Biochemist: What are we starting from?

The target, an archaeal non-canonical purine NTP pyrophosphatase: MKVWFLTGNEGKVREAKKIFNQYNFQLEQMNLDYIEPQVDSIEEVAKEKMKQAIPCLPGGSDALFVEDAGLFVDALNDFPGVYSSYVLRTIGCQGIIRLLQHLRSEDLNADSRLRKARFEAVSGVYFQGKMEFFNGTCLGKISHKEFGENGFGFDPIFVPSDLDIDGNPAKSGDIGVISTHGETFGQISSDAKEKYSHRAKAVNKAISWLENQREHHK

The starting design, a 68-residue minibinder: MDWRRVVRDLIRRYGDDADKLKRHQRDAESMLADAKASGRLSQAQADEIQRAFDDEYKAAIRDLEDRR

Predicted complex (target, then binder):
């Protein structure tokens, strides 16, 4: 089954294609003159992407995949949030660090609480008149400097929270079995990042839904 | 993107404490200085962001001080 992904982000394409191919979906990038909306949430952005893409779907047996994602920093009232792409292109990772520069503590737990952040992704899927939207979240914090050359976007300033054996966020104060040991998404491999990834979580839910729809239409 | 709307959203969390807003205003000044040095901004973008931060923080601080 062919799945069309409306995006201009090559990092998103690479990550999604890896997952979709494991389930025998052929992911193709969709070219579209997308009109960016003025909306307040990444969910609304994903819904608008879907609305604009549906009329452009090449075949009735094909599916659509859309996504929006952002970095949400607690101390900045969830900024950059829906603005994440624009903020990255203007003030960059360093701009986020500067906005937080007085928020630090010698107590490591207090320091982490001051700098709490999360990545969120929304994945939307459409097949034959039906659609659903799924969320994925990665909890973490903003590092004090940029570290690493891997990944994309805000990865060099995001340290994910430790995970338990089931892949859920470890409880506050607990050491998780899955840990970057304070390294950012920019410092770890793409395979290691996938264990935490908000995007991978949302994509896997979207794939599960799409597989169920494919089985009902055989 | 409307930077004035973005700045209003940023300061909403701190809108009940003028001293906290002033601290975050200093961080925003540091951010803008660094962003200007980076080469990522046109002069028009730099001016827009500067005006948005200056105007919105000043107005919010004034409004809180007037309510006391």
């Amino acid at each position: 089954m062919k799945v069309w992904f409306l995006t201009g982000n090559e990092g998103k394409v690479r990550e999604a294609k890896k997952i979709f191919n494991q389930y025998n979906f052929q992911l193709e990038q969709m070219n579209l003159d997308y009109i960016e909306p003025q909306v307040d949430s990444i969910e609304e952005v994903a819904k608008e992407k879907m609305k604009q893409a549906i009329p452009c779907l090449p075949g009735g047996s094909d599916a659509l995949f859309v996504e929006d994602a952002g970095l949400f920093v607690d101390a900045l009232n969830d900024f950059p949030g829906v603005y994440s792409s624009y903020v990255l292109r203007t003030i960059g990772c360093q701009g986020i660090i500067r906005l937080l520069q007085h928020l630090r503590s010698e107590d490591l737990n207090a320091d982490s609480r001051l700098r709490k952040a999360r990545f969120e992704a929304v994945s939307g899927v459409y097949f034959q008149g039906k659609m659903e939207f799924f969320n994925g979240t990665c909890l973490g914090k903003i590092s004090h400097k940029e570290f690493g050359e891997n990944g994309f976007g805000f990865d060099p300033i995001f340290v994910p929270s430790d995970l338990d054996i089931d892949g859920n966020p470890a409880k506050s104060g607990d050491i998780g079995v899955i840990s970057t040991h304070g390294e950012t998404f920019g410092q770890i491999s793409s395979d290691a990042k996938e264990k935490y990834s908000h995007r991978a979580k949302a994509v896997n839910k979207a794939i599960s839904w799409l597989e169920n729809q494919r089985e009902h239409h055989k | 993107m409307d930077w004035r709307r973005v700045v209003r959203d940023l300061i909403r969390r701190y809108g009940d404490d003028a001293d906290k807003l002033k601290r975050h205003q200093r961080d925003a000044e540091s951010m803008l200085a660094d962003a200007k040095a980076s080469g990522r901004l046109s002069q028009a973008q730099a001016d827009e962001i500067q005006r948005a931060f200056d105007d919105e923080y000043k107005a919010a601080i004034r409004d809180l001080e007037d309510r006391r």

Structural biologist: All structures here are computed, as is every verdict on whether a change helps binding, hurts it or leaves it alone. The binder's first helix lays Trp3, Val6 and Leu10 across target Leu76, Phe79, Tyr83 and Tyr86. Its second helix runs along target Ile91 to His102, and the following loop meets target Thr90.

Biochemist: What do His24Phe and Asp27Asn do? In the binder's second helix, both original residues touch target His102, and Asp27 also touches Leu99.

Structural biologist: The variant ranks better and becomes the best design so far. Phe24 packs against target Leu76 and Leu99, while Asn27 hydrogen-bonds to Gln101 and His102. Covering leucines with a nonpolar ring plausibly helps, though either substitution could be responsible.

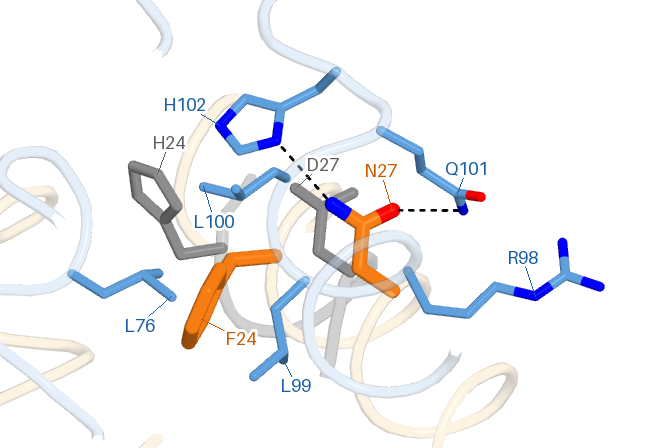
His24Phe and Asp27Asn near target Leu76, Leu99 and His102, with old side chains gray, new ones orange and target residues blue. The close-ups each come from a single predicted structure, whose polar contacts are dashed; the discussion ignores those that don't recur across predictions.

Biochemist: On that background, what about Arg5Tyr with Met31Gln? Arg5 forms a salt bridge with target Asp40; Met31 lies against Ile91, Gly95 and Leu99.

Structural biologist: It ranks far worse, with no reliable binding arrangement. Losing a charge pair and putting an amide on a greasy patch could both contribute.

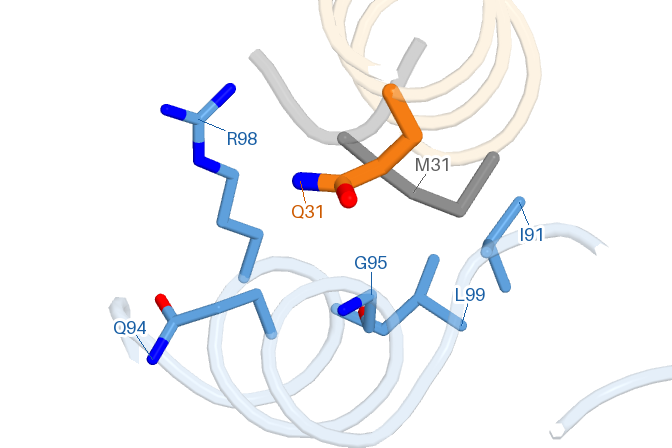
Met31Gln beside target Ile91, Gly95 and Leu99.

Biochemist: And Asn27Phe with Leu41His? Asn27 bonds to target Gln101 and His102, and the loop's Leu41 rests on Thr90.

Structural biologist: Predicted affinity falls sharply, and the binder cannot be placed with confidence. Phenylalanine lacks the amide's hydrogen bonds and histidine is more polar than leucine, but their effects are inseparable here.

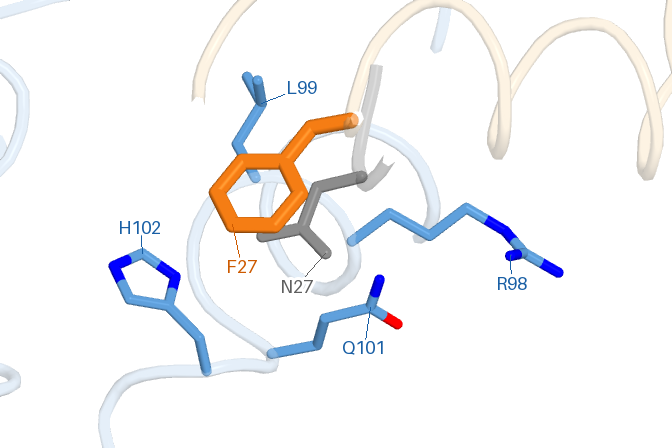
Asn27Phe near target Gln101 and His102.

Biochemist: How do Val6Ala and Arg13Pro fare? In the first helix, Val6 touches target Phe79 and Tyr83, and Arg13 bonds to the Ala75 backbone.

Structural biologist: The ranking hardly moves, so neither is kept. Ala6 only grazes target Tyr83, and Pro13 sits against Asn77. Apparently neither original side chain is indispensable, even though proline usually strains a helix.

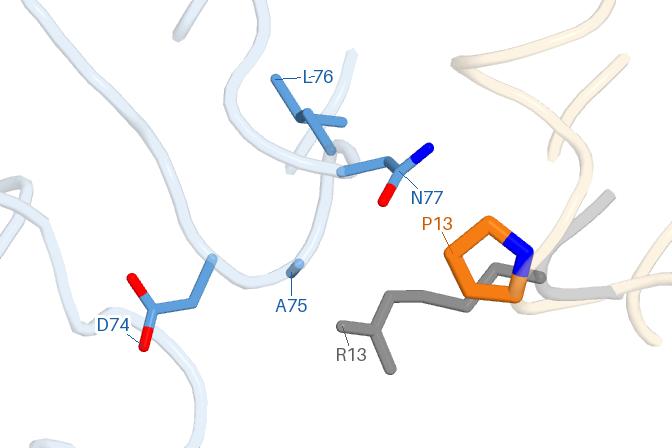
Arg13Pro beside target Ala75 and Asn77.

Biochemist: What if that same arginine, on target Ala75, changes alone through Arg13Glu?

Structural biologist: The variant is expected to be a much weaker binder, and no trustworthy pose emerges. Since proline was tolerated, losing arginine seems insufficient to explain it. More likely, the negative charge is unwelcome near target Asp74 and the neighboring backbone carbonyls.

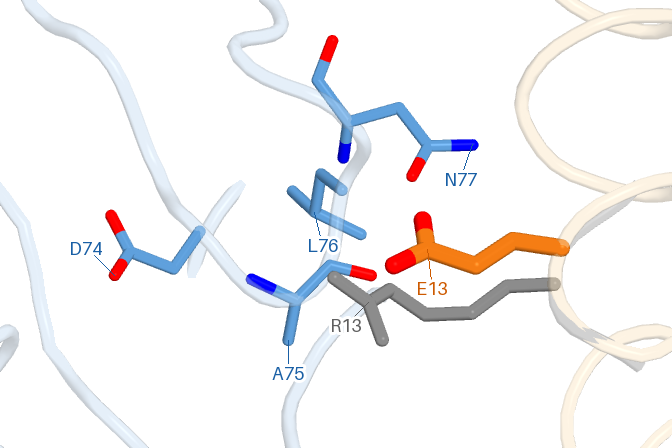
Arg13Glu near target Asp74 and Ala75, with the variant laid onto the earlier design's pose.

Biochemist: What about Met1Ile with Leu41Asp? Met1 covers target Tyr83, Tyr86 and Val87, while Leu41 meets Thr90.

Structural biologist: Together they are predicted to destabilize the complex severely, leaving its geometry uncertain. Replacing a nonpolar contact with a charge looks more disruptive than introducing isoleucine, but that is only an inference.

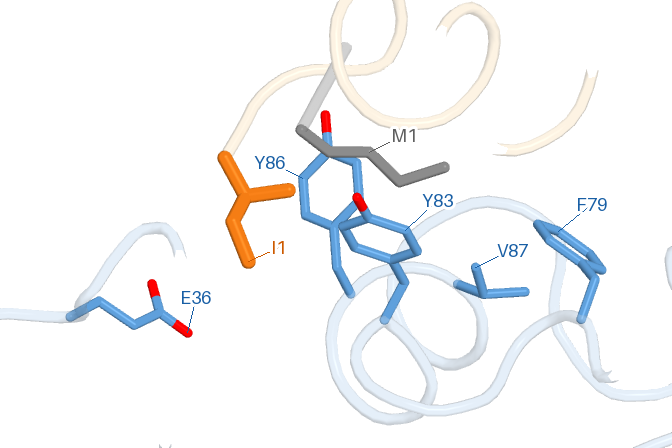
Met1Ile near target Tyr83, Tyr86 and Val87.

Biochemist: Binder Ala35, in the second helix, touches target Ile91. What does Ala35Ser do?

Structural biologist: Predicted affinity holds steady, and alanine stays. Serine keeps the same contact, probably because it is nearly as small.

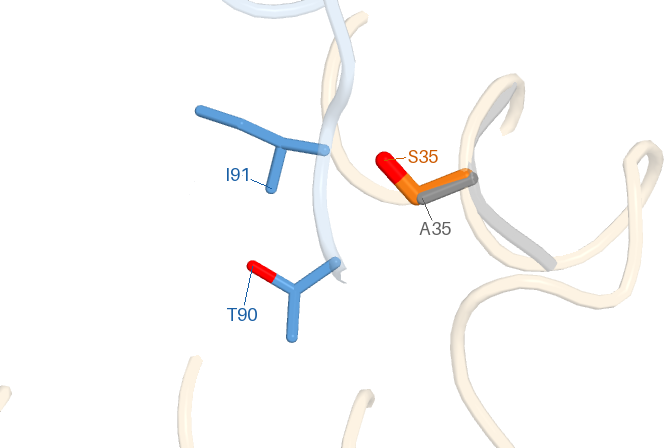
Ala35Ser beside target Thr90 and Ile91.

Biochemist: Suppose Arg5Tyr comes with Arg40Phe. Binder Arg5 pairs with target Asp40, and binder Arg40 bonds to the backbone of Thr90 and Ile91.

Structural biologist: That ranks worse. The binder shifts, with Tyr5 against target Gln38 and Tyr83, and Phe40 against Gln94, Gly95 and Arg98. The new packing seemingly fails to repay the lost polar interactions, though I cannot divide the blame.

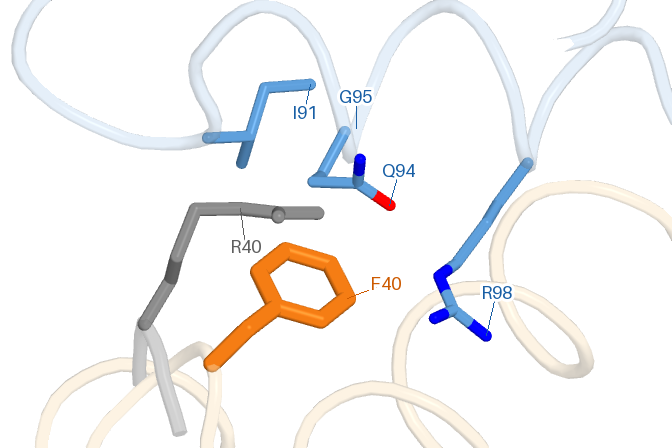
Arg40Phe near target Gln94, Gly95 and Arg98, with the old binder laid onto the new pose.

Biochemist: And Phe24Met with Ala35Asp? Phe24 lies on target Leu76 and Leu99, and Ala35 on Ile91.

Structural biologist: A far weaker binder is expected, without a dependable pose. Aspartate would press a charge against isoleucine, and flexible methionine may cover the leucines less well. Either could account for it.

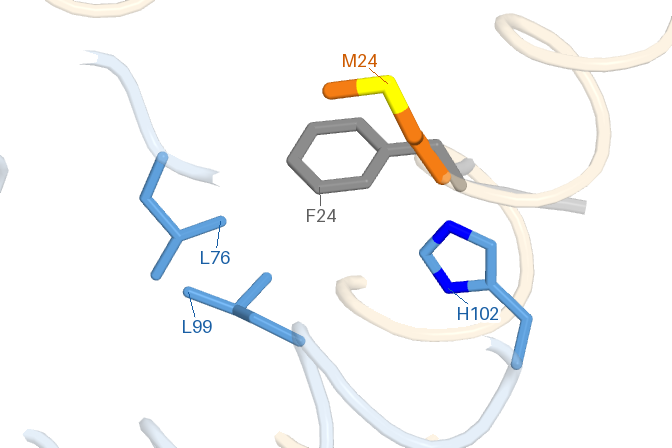
Phe24Met near target Leu76 and Leu99, with the variant laid onto the earlier design's pose.

Biochemist: Leu41 rests on target Thr90. What happens with Leu41Trp alone?

Structural biologist: Predicted affinity drops steeply. Trp41 reaches target Ile91 and bonds to the Thr90 backbone, but distant hydrogen bonds from binder Arg13 and Tyr14 disappear. Those contacts don't fully explain the drop. With histidine and aspartate also appearing in poorly ranked pairs, leucine's size and nonpolar character may suit this spot.

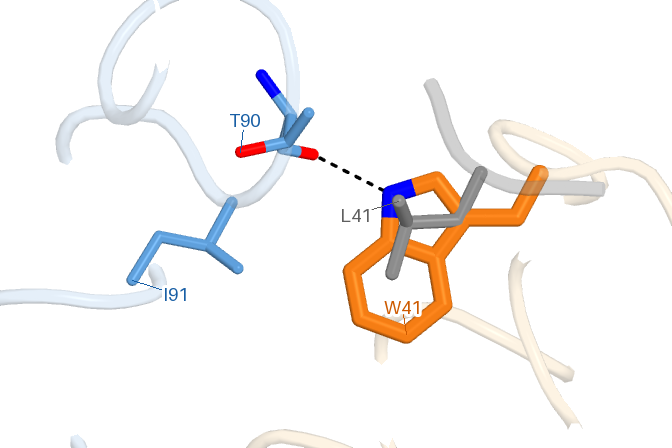
Leu41Trp against target Thr90 and Ile91.

Biochemist: What about Ser30Asn, where the binder's serine just brushes target Arg98 and Gln101?

Structural biologist: It ranks about level and is not adopted. Asn30 packs against target Arg98, but this polar edge seems to accept either side chain.

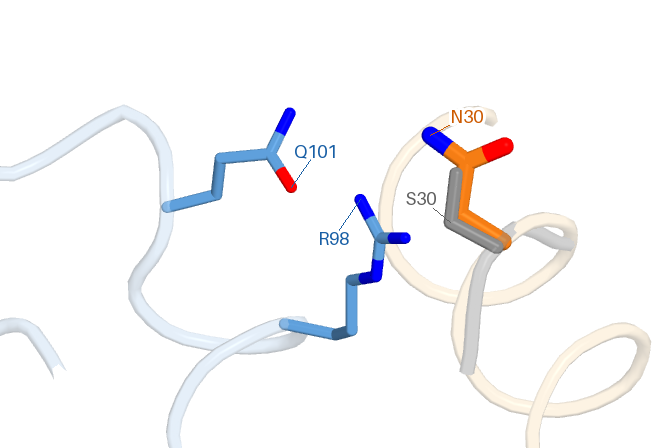
Ser30Asn near target Arg98 and Gln101.

Biochemist: How about Tyr14Phe with Met31Phe? Tyr14 hydrogen-bonds to target His102, and Met31 sits over Ile91, Gly95 and Leu99.

Structural biologist: The pair is predicted to destabilize the complex greatly. Phe14 moves onto target Leu76, while Phe31 gains Gln94 and Arg98 but loses Leu99. A rigid ring may fit over Gly95 less comfortably than methionine, although neither substitution is isolated.

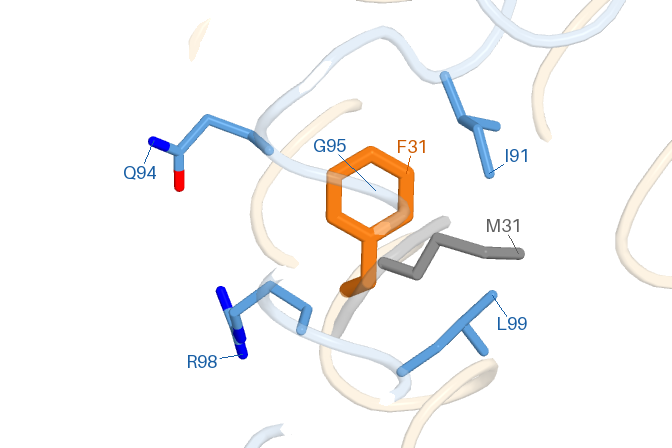
Met31Phe near target Ile91, Gly95 and Leu99.

Biochemist: And Met1Leu, at the terminus touching target Tyr83, Tyr86 and Val87?

Structural biologist: Expected binding is essentially unchanged, so methionine remains. Leucine loses target Val87 but keeps both tyrosines, which may be the contacts that matter.

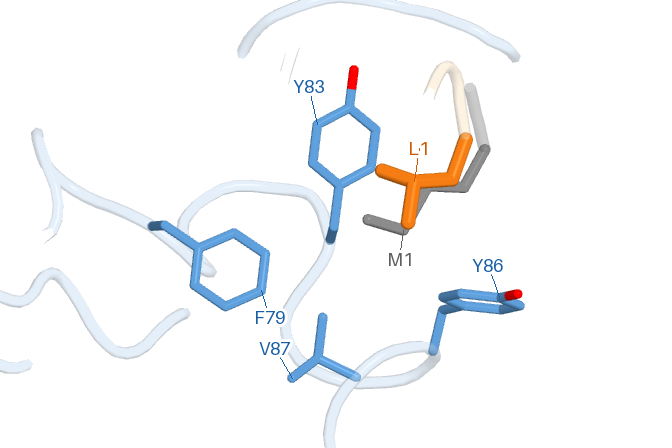
Met1Leu beside target Tyr83, Tyr86 and Val87.

Biochemist: What do Asp9Gly and Tyr14Ser do? Asp9 has a backbone hydrogen bond with target Asn77, and Tyr14 bonds to His102.

Structural biologist: Predicted affinity rises, making this the best design so far. Gly9 scarcely reaches target Asn77, and Ser14 has no lasting target contact, so the contacts offer little explanation. Removing an acid near target Asp74, or relieving crowding, might help. Tyr14's hydrogen bond evidently isn't required.

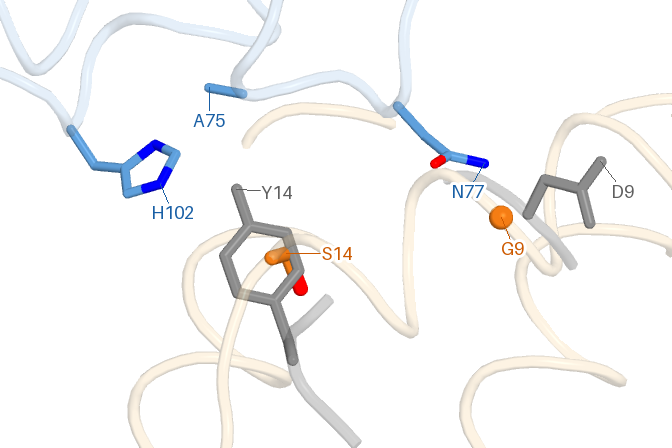
Asp9Gly and Tyr14Ser near target Ala75, Asn77 and His102.

Biochemist: In that design, Arg13 bonds to the backbone of target Asp74 and touches Asn77. What about Arg13Tyr?

Structural biologist: It ranks much worse. Tyr13 packs against target Asp74, Ala75 and Asn77, but the hydrogen bond goes, as does binder Arg5's salt bridge. Perhaps this target loop accommodates flexible arginine or compact proline, but not a bulky ring.

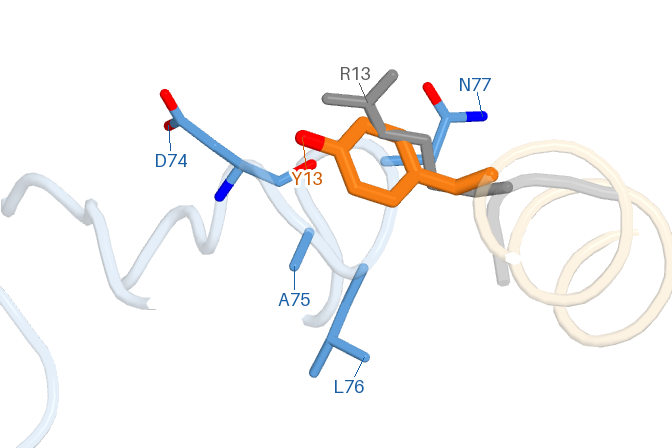
Arg13Tyr against target Asp74, Ala75 and Asn77.

Biochemist: And Asn27Ser? The asparagine hydrogen-bonds to target Gln101 and His102.

Structural biologist: This variant is expected to be a stronger binder and becomes the best design so far. Ser27 keeps the bond to target His102 and packs on Leu99. Binder Phe24, Ser30 and Met31 gain contacts with His102, Gln101 and Arg98, respectively. The shorter side chain probably lets the helices settle together.

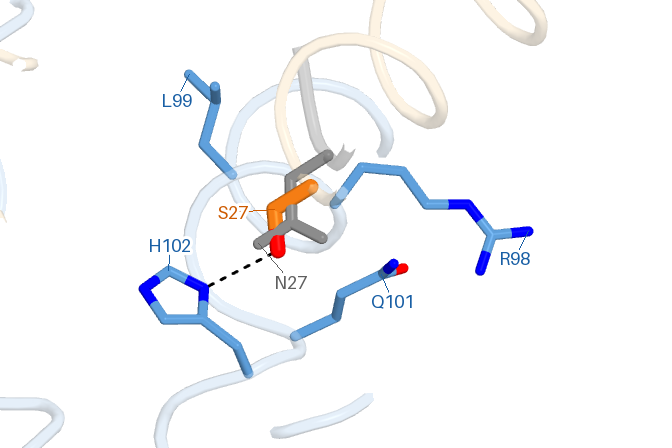
Asn27Ser near target Leu99, Gln101 and His102.

Biochemist: With serine retained, what about Ala35Ser plus Arg40Asn? Ala35 touches target Ile91, and Arg40 bonds to the Thr90 and Ile91 backbone.

Structural biologist: Predicted affinity stays much the same, and neither is carried forward. Ser35 still meets target Ile91, while Asn40 simply rests on Thr90. The arginine's hydrogen bonds therefore look dispensable, so their loss alone is unlikely to explain the variant containing Phe40.

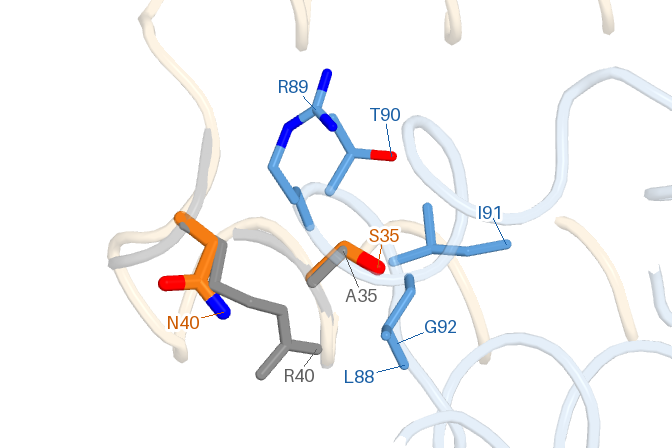
Ala35Ser and Arg40Asn near target Thr90 and Ile91.

Biochemist: What about Leu10Phe with Ala28Lys? Leu10 packs on target Leu76 and Phe79, while Ala28 lightly touches Leu99.

Structural biologist: The variant ranks worse. Both new residues keep the same partners, but binder Trp3 loses its packing and hydrogen bond with target Tyr86. The larger ring may displace the first helix, though the lysine could contribute.

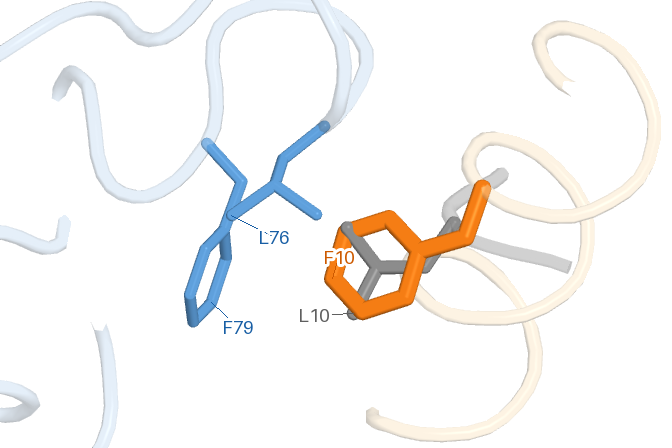
Leu10Phe against target Leu76 and Phe79.

Biochemist: Which design comes out best overall?

Structural biologist: The one carrying Asp9Gly, Tyr14Ser, His24Phe and Ser27 in place of the original aspartate. It ranks far better than the start, with a confidently predicted interface.

Its sequence: MDWRRVVRGLIRRSGDDADKLKRFQRSAESMLADAKASGRLSQAQADEIQRAFDDEYKAAIRDLEDRR

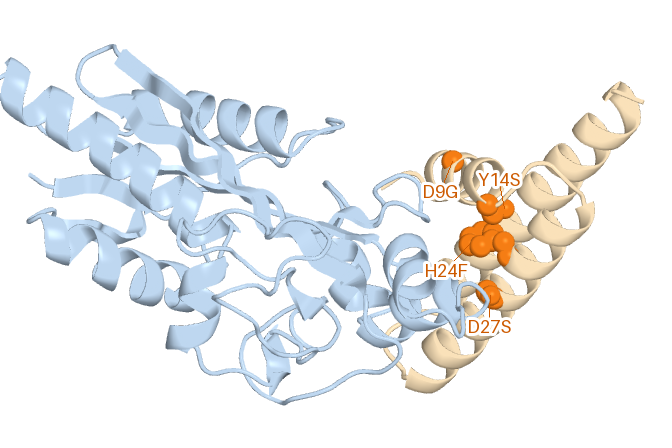
The whole final complex, with the target pale blue, the binder pale orange and side chains that differ from the start as orange spheres.

Biochemist: So what does this target want from a binder?

Structural biologist: The predictions favor nonpolar coverage of its aromatic patch, Phe79, Tyr83 and Tyr86, through binder Met1, Trp3, Val6 and Leu10. Along its helix, they favor Phe24 on Leu99, flexible Met31 over Gly95, a small residue at binder position 35 and Leu41 on Thr90. Binder position 27 does best with a small hydrogen-bonding side chain facing target His102. Binder Arg5 and Asp34 supply salt bridges to target Asp40 and Arg98, though neither was changed alone.

Binder positions 9 and 14 can be small, and positions 30 and 40 accept asparagine. The clearest things to avoid are glutamate or tyrosine at binder position 13 and tryptophan at 41. Paired substitutions also caution against acids at 35 or 41 and rings at 10, 27, 31 or 40. In these models, a close fit appears to count for more than extra contacts.